# Varying the side chains of a minibinder against a DUF4351 protein

The target is a DUF4351 domain-containing protein from Cyanophyceae.

Target sequence: MDELGNIRSLPLWVALMVLTTVAEEQAPAEARYLLTRTHQEVSSEASHAIIEMITTIMVYKFEQLSRKEVESMLGITLKETRVYREIKEEGREEATVNLVIRQLTKRFGELSEEMRSSISSLPLPVLEDLSEALLDFTSLADLQAWMAAR

Starting binder: HNWANLSPRERRRRARRIAEIRRIIRIFRYMASNLEREMNADLARMVASGEITAAEAERAKREFRRVRRIYMRGYYRMLRAQ

Backbone model:
């Protein structure tokens, strides 16, 4: 994943996107660098959302740390938490997707990447319905029929 | 990789690695979408002010999408390797 070189040599918006890939040991230093760079290079209107995104990435990378601990590490205080709430809701979705895919894989073998992507994109209520329905599947054709019928 | 040949401990470890990669992909996609939205708004302001041309703004958008695609392919390669 080092195809683009050093994060500090990238255009700011690209560097922010790449921050998710930075090794855990280097992530605090790179995040602080990008916070400073954000204040220098983007309008005040955009900077709040970017600072929130940097903090949310760090909260996600350091699962053992609370949001408050990450804010302290970065020397910031976040006012708005919409992105954080959306990331946490997606955590519940990911856990459900992983369980469904694990069960389907155990019963029917490796799923195509297209099928995995389709399942991963389902809304949580639909994923929960699928988790119950798959108990009655006898083949991947039943999965495909179920997906098409919804 | 053949899951049937793994011990219970090895299966749990492999499953944990797969879940972590999927978690990273989900975060990356969500954050990239949010960043793209903010970038597009900032580029639009710069075009309106004359700071950059529409062509320059479009080039920046293409570069962002190109890098997103590179990383998405890399993450899917990591998943396949599990």
């Amino acid at each position: 994943m080092d195809e683009l070189g050093n994060i500090r040599s990238l255009p700011l918006w690209v560097a922010l996107m790449v921050l998710t890939t930075v090794a855990e040991e280097q992530a605090p230093a790179e995040a602080r660098y990008l916070l400073t760079r954000t204040h220098q290079e983007v309008s005040s209107e955009a900077s709040h959302a970017i600072i929130e995104m940097i903090t949310t990435i760090m909260v996600y990378k350091f699962e053992q740390l609370s949001r408050k601990e990450v804010e302290s590490m970065l020397g910031i205080t976040l006012k708005e938490t919409r992105v954080y709430r959306e990331i946490k809701e997606e955590g519940r979705e990911e856990a459900t997707v992983n369980l469904v895919i694990r069960q389907l894989t155990k019963r029917f073998g490796e799923l195509s990447e297209e099928m995995r992507s389709s399942i991963s994109s389902l809304p949580l209520p639909v994923l929960e319905d699928l988790s119950e329905a798959l108990l009655d599947f006898t083949s991947l054709a039943d999965l495909q029929a179920w997906m098409a019928a919804r | 990789h053949n899951w049937a040949n793994l011990s219970p401990r090895e299966r749990r470890r492999r499953a944990r690695r797969i879940a972590e990669i999927r978690r990273i992909i989900r975060i990356f996609r969500y954050m990239a979408s949010n960043l793209e939205r903010e970038m597009n708004a900032d580029l639009a302001r710069m075009v309106a002010s004359g700071e950059i041309t529409a062509a320059e703004a479009e080039r920046a958008k293409r570069e962002f999408r190109r890098v997103r695609r590179i990383y998405m392919r890399g993450y899917y390669r990591m998943l396949r390797a599990q």

All structures and binding outcomes here are computed predictions, with no laboratory measurements behind them.

## F28→Y

F28, in the binder's first helix, rests against target M17. What happens when its ring gains a hydroxyl?

Result: A large predicted loss, so the starting design remains the current lead. The mutant cannot be placed reliably on the target. One possibility is that the hydroxyl fits poorly into a snug, nonpolar site.

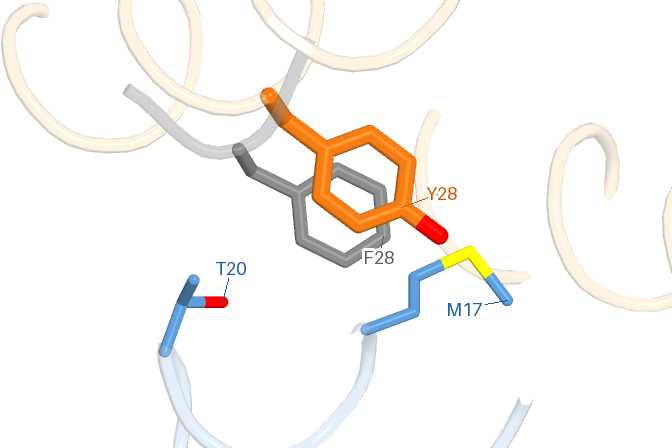
F28→Y near target M17 and T20, with the old side chain gray, the new one orange and target residues blue. Here and below, any dashes link polar atoms that lie close in one sampled model; some don't hold up in repeat predictions, and the text doesn't count them.

## E38→L

Binder E38 lies along the first helix, against target W13 and A49. How does uncharged leucine fare there?

Result: The replacement is predicted to be beneficial, and this mutant becomes the current lead. L38 touches the same residues, while binder R23 stops leaning on target E63. Leucine may suit these nonpolar neighbors, though glutamate's carbon stem reaches them too, so the advantage could depend on context.

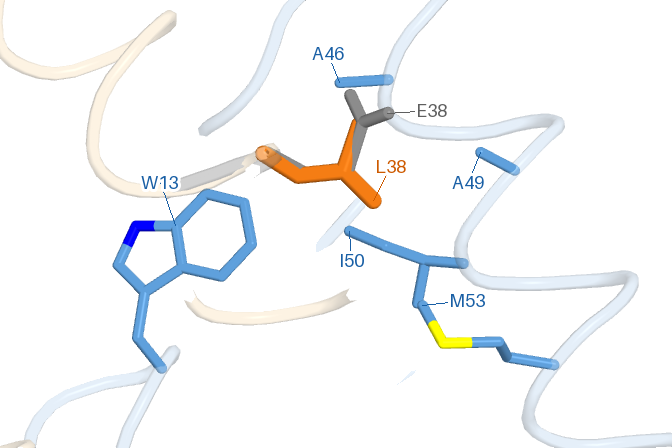
E38→L among target W13, A46, A49, I50 and M53.

## G74→F

G74, in the binder's second helix, has no consistent contact with the target. Does a large aromatic side chain make a difference?

Result: It is predicted to be neutral and is not kept. F74 finds no lasting partner either, which probably leaves the ring with little to contribute.

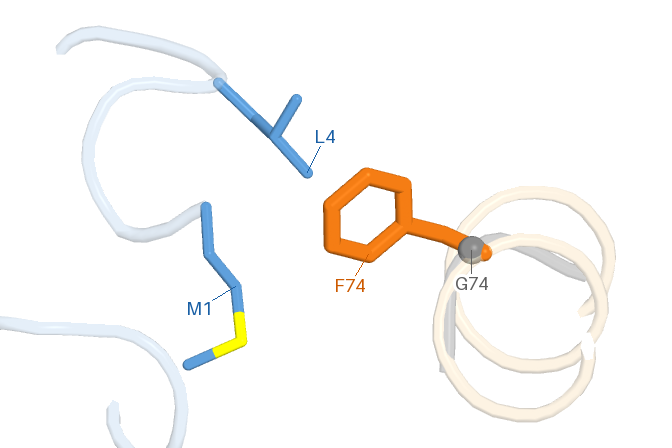
G74→F with target M1 and L4.

## M39→E

M39, in the binder's first helix, sits against target W13. What does a negative charge do here?

Result: The mutant is expected to be a far weaker binder and is set aside. No dependable bound arrangement emerges. A plausible cause is the cost of stripping water from a carboxylate where methionine offered the tryptophan a nonpolar surface.

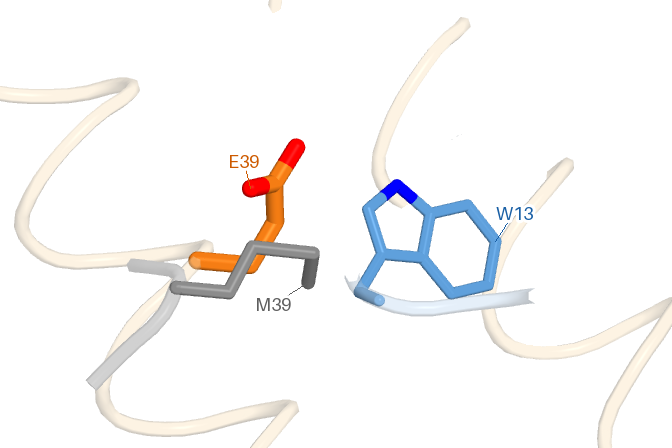
M39→E beside target W13.

## D42→F

Farther along the first helix, binder D42 touches target W13 and V42. How does phenylalanine compare beside these hydrophobic residues?

Result: The replacement is computed to be unfavorable, and the current lead stands. F42 retains those neighbors and adds target A46, while the binder shifts and its M31 reaches target T56. The added packing does not explain the loss, though this spot beside a target loop may prefer a polar group.

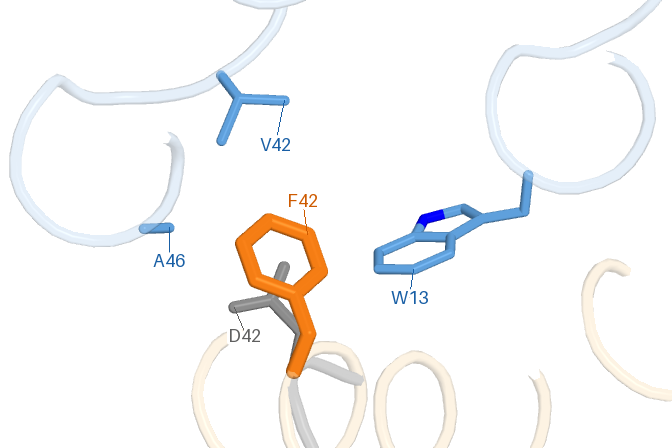
D42→F with target W13, V42 and A46.

## R23→K/D42→E

In the current lead's first helix, R23 leans on target Y60, and D42 on target W13 and V42. What comes of changing both side chains while preserving their charges?

Result: A predicted gain, and both replacements are carried forward. K23 forms a salt bridge with target E63. E42 keeps aspartate's neighbors and hydrogen bonds to the backbone and side chain of target S43, probably thanks to its extra carbon of reach. The binder also shifts, bringing its I27 against target I57. This mutant alone cannot divide the credit.

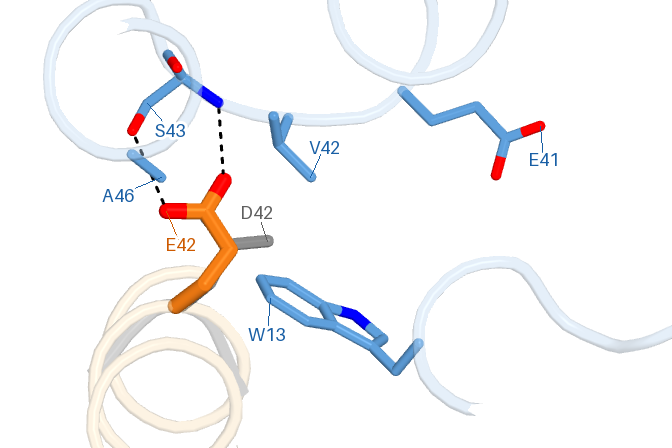
D42→E with target W13, E41, V42, S43 and A46.

## A32→D

The small A32 in the binder's first helix touches target M17. How does the site respond to aspartate?

Result: The change is predicted to be deleterious, so alanine stays. D32 holds no lasting contact, and the binder moves: its K23 trades target E63 for target E24, its N34 leaves target M53, and its Y30 meets target T56 and Y60. A charge seems poorly suited to the nonpolar surface of target M17.

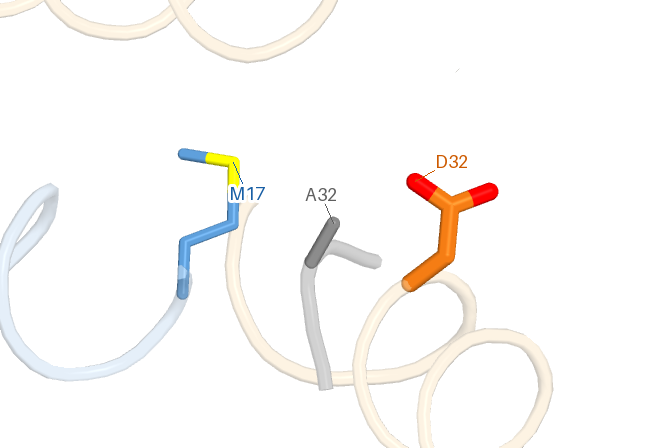
A32→D next to target M17.

## F28→T

Binder F28 still lays its ring against target M17. What if small, polar threonine takes its place?

Result: A weaker binder is expected, and F28 is retained. T28 hydrogen bonds to target T20 but gives up M17. Together with the tyrosine mutant, this suggests the position favors a substantial side chain that is wholly nonpolar.

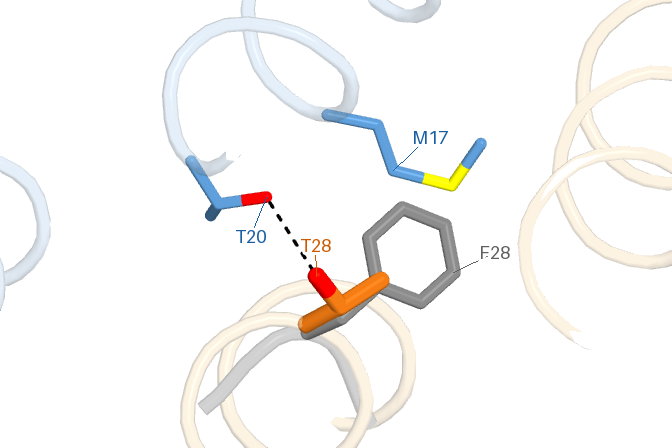
F28→T with target M17 and T20.

## M31→I

M31, in the binder's first helix, nestles among target T20, M53 and I57. How does branched isoleucine compare with flexible methionine?

Result: Isoleucine is computed to be favorable and joins the current lead. It touches the same residues, while the binder shifts and its I27 parts from target T20 and I57. The contacts offer no clear explanation, but a stiffer side chain may sacrifice less freedom on settling into this patch.

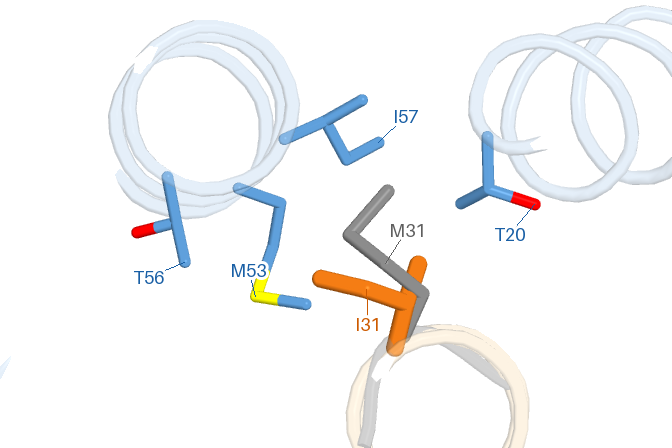
M31→I among target T20, M53, T56 and I57.

## K23→R

Binder K23 pairs with the negative charge of target E63. Does returning to arginine matter?

Result: Predicted binding is essentially unchanged, so lysine stays. R23 keeps the salt bridge, lies against E63 and hydrogen bonds to the backbone of target Y60. Either positive side chain appears to serve, which points to D42→E as the likelier source of the earlier paired gain.

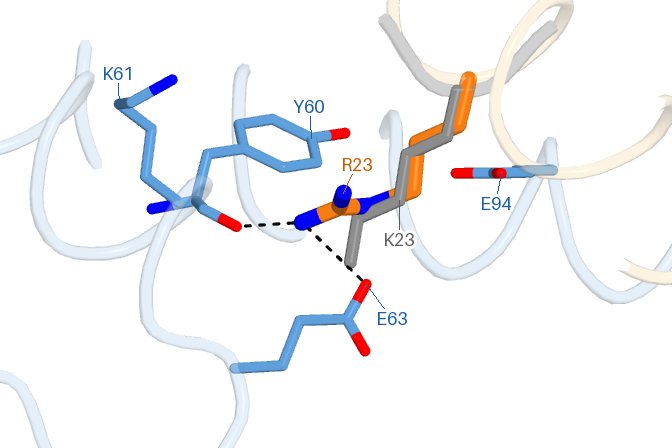
K23→R with target Y60, K61, E63 and E94.

## L38→E

Binder L38 contacts target W13 and A49. What does restoring glutamate do, now that binder positions 23, 31 and 42 have changed?

Result: The reversal is predicted to be neutral, and the current lead keeps leucine. E38 touches the same target residues. Leucine's earlier advantage apparently depends on the surrounding design, in a way these contacts do not reveal.

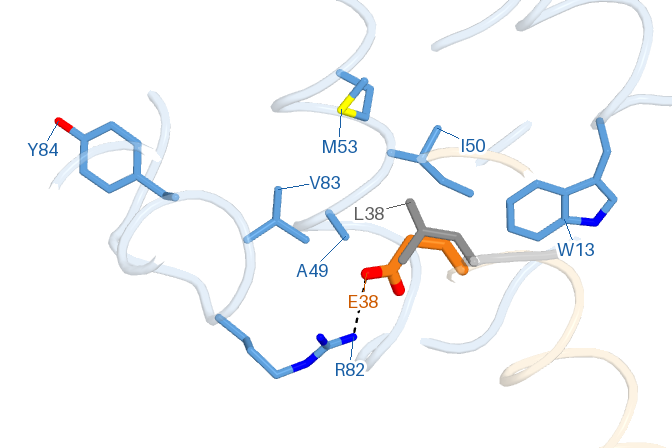
L38→E with target residues including W13, A49, I50 and M53.

## Y71→I

Y71, in the binder's second helix, lies across target V18 and T21. What follows from exchanging its aromatic ring for an aliphatic branch?

Result: Neither a gain nor a loss is predicted, and Y71 remains. I71 keeps those partners and adds target M1 and L4. Elsewhere, binder R26 forms a salt bridge with target E90, binder F28 meets target T20, and binder I70 meets target L4. Nonpolar bulk of either shape may be enough here.

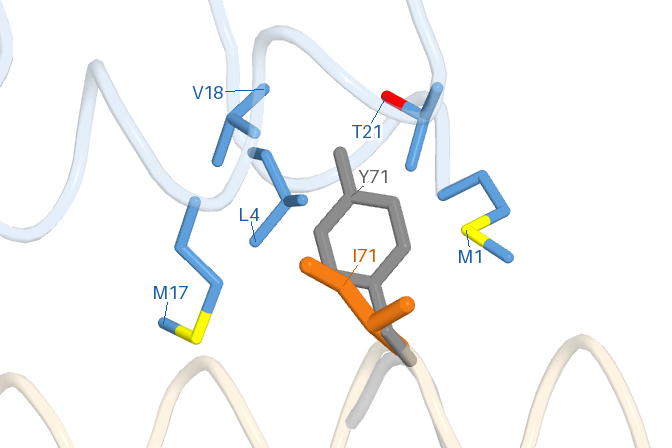
Y71→I with target M1, L4, M17, V18 and T21.

## E42→M

Binder E42 touches target W13, V42 and A46 and hydrogen bonds to target S43. How does methionine, similar in length but nonpolar, perform?

Result: It is predicted to be strongly deleterious and is dropped. M42 still touches target W13 and A46 but loses V42 and the bonds to S43. The binder shifts, with its L38 reaching target I50 and its Y75 reaching target T21. Length alone seems insufficient without a polar tip to hold the loop.

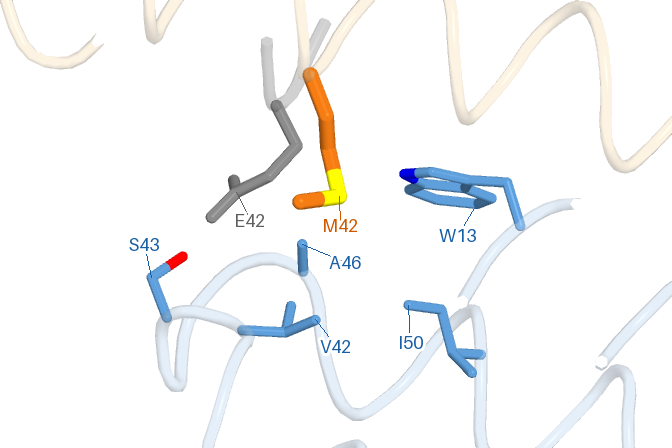
E42→M with target W13, V42, S43, A46 and I50.

## R37→V

R37 sits in the binder's first helix without a regular partner on the target. What is the effect of a short, uncharged valine?

Result: The mutant is expected to bind about as well as the current lead, which stays in place. V37 also makes no sustained contact, a likely reason for the indifference. Binder Y71 gains a hydrogen bond to the backbone of target M1, and binder Y75 touches that residue too.

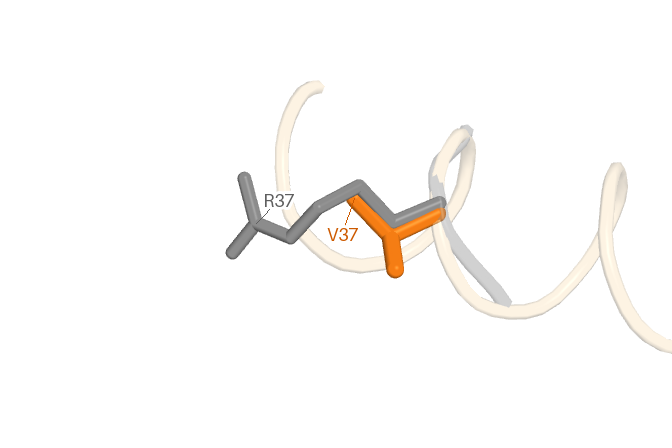
R37→V, with no target residue near enough to show.

## I24→E

I24, also in the binder's first helix, makes no persistent contact with the target. Does swapping this hydrophobic residue for a charged one register?

Result: A stronger binder is expected, and the mutant becomes the current lead. The binder's position shifts, yet its E24 has no regular target partner, so direct contacts do not explain the gain. Glutamate might suit an exposed spot on this arginine-rich helix, but that is conjecture.

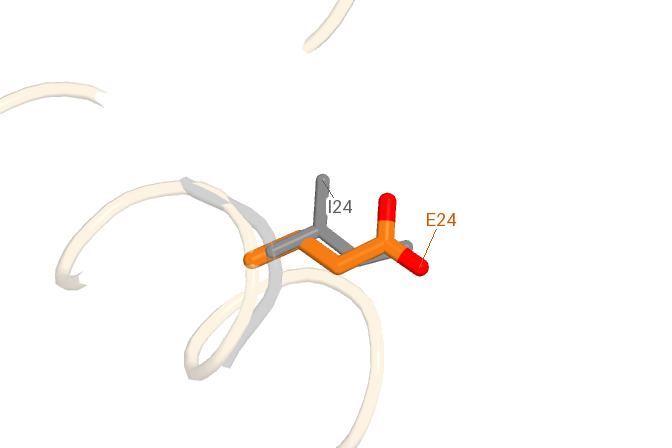
I24→E, with no target residue close enough to appear.

## N34→Q

N34, in the binder's first helix, rests on target M53. What happens when its amide extends one carbon farther?

Result: The computed effect is neutral, and asparagine is kept. Q34 also touches target M53, suggesting that this contact tolerates either length.

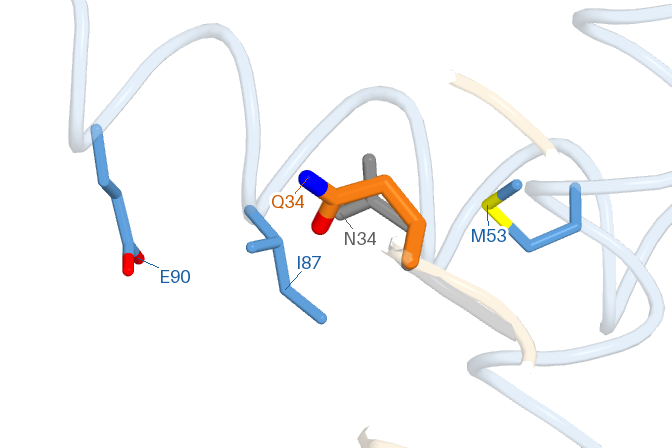
N34→Q with target M53, I87 and E90.

## K23→T/E42→Q

Binder K23 forms a salt bridge with target E63, while binder E42 bonds to target S43 and touches target W13, V42 and A46. What if both become polar but uncharged?

Result: A predicted loss, and neither replacement is kept. T23 has no stable partner, and Q42 retains only target W13. The binder shifts, bringing its Y71 and Y75 to target M1 and its R77 into a salt bridge with target E3. Losing the E63 and S43 interactions probably outweighs these additions, though the replacements cannot be judged separately.

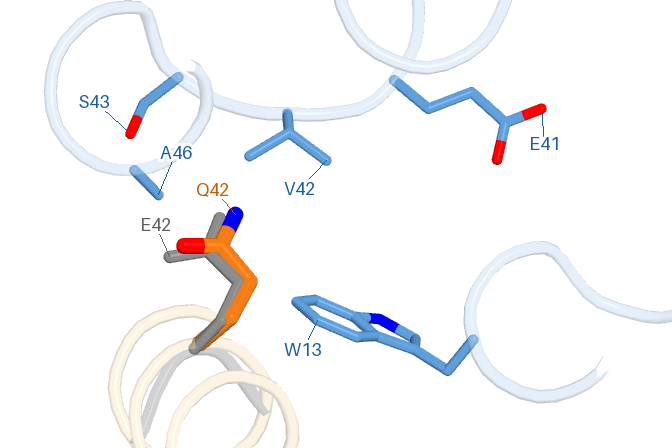
E42→Q with target W13, E41, V42, S43 and A46.

## The best design: R23→K/I24→E/M31→I/E38→L/D42→E

Final sequence: HNWANLSPRERRRRARRIAEIRKEIRIFRYIASNLERLMNAELARMVASGEITAAEAERAKREFRRVRRIYMRGYYRMLRAQ

This design is expected to be a far stronger binder than the start, and its interface is modelled with confidence.

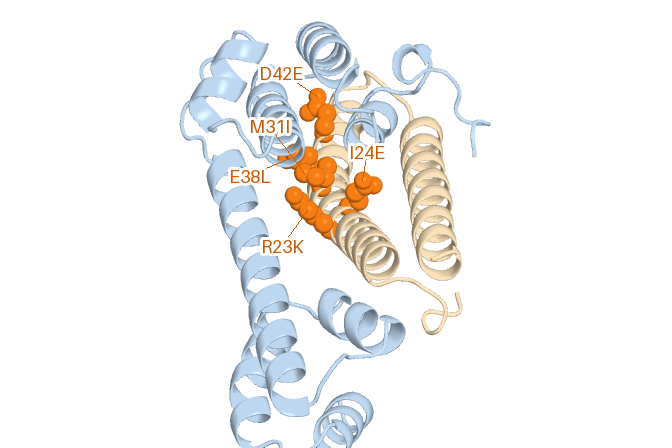
The whole final complex, with the target pale blue, the binder pale orange and side chains that differ from the start as orange spheres.

## What this target wants from a binder

The predictions favor a nonpolar face against the target's helices, centered on target W13, M17 and M53. The binder's first helix supplies F28, I31, A32, L35, L38 and M39. Its second helix adds F64, V67 and Y71, extending coverage toward target L4 and V18. The case for L35, F64 and V67 rests on modelled contacts alone.

On that binder face, the favored choices are phenylalanine at 28, isoleucine at 31, alanine at 32 and methionine at 39. Leucine at 38 helps in one background and is neutral in another. Position 71 accepts tyrosine or isoleucine, and 34 accepts either amide.

At the edges, the predictions favor polar partners for the target's loops. The clearest is glutamate at binder position 42, which reaches target S43. Lysine or arginine at binder position 23 pairs with target E63. Glutamate is also favored at binder position 24, despite having no direct partner.

The predictions argue against acidic residues at binder positions 32 and 39, tyrosine or threonine at 28, hydrophobic replacements at 42, and removing the charges at 23 and 42 together. Extra contacts alone are a poor guide, since several mutants acquire them without any predicted gain in binding.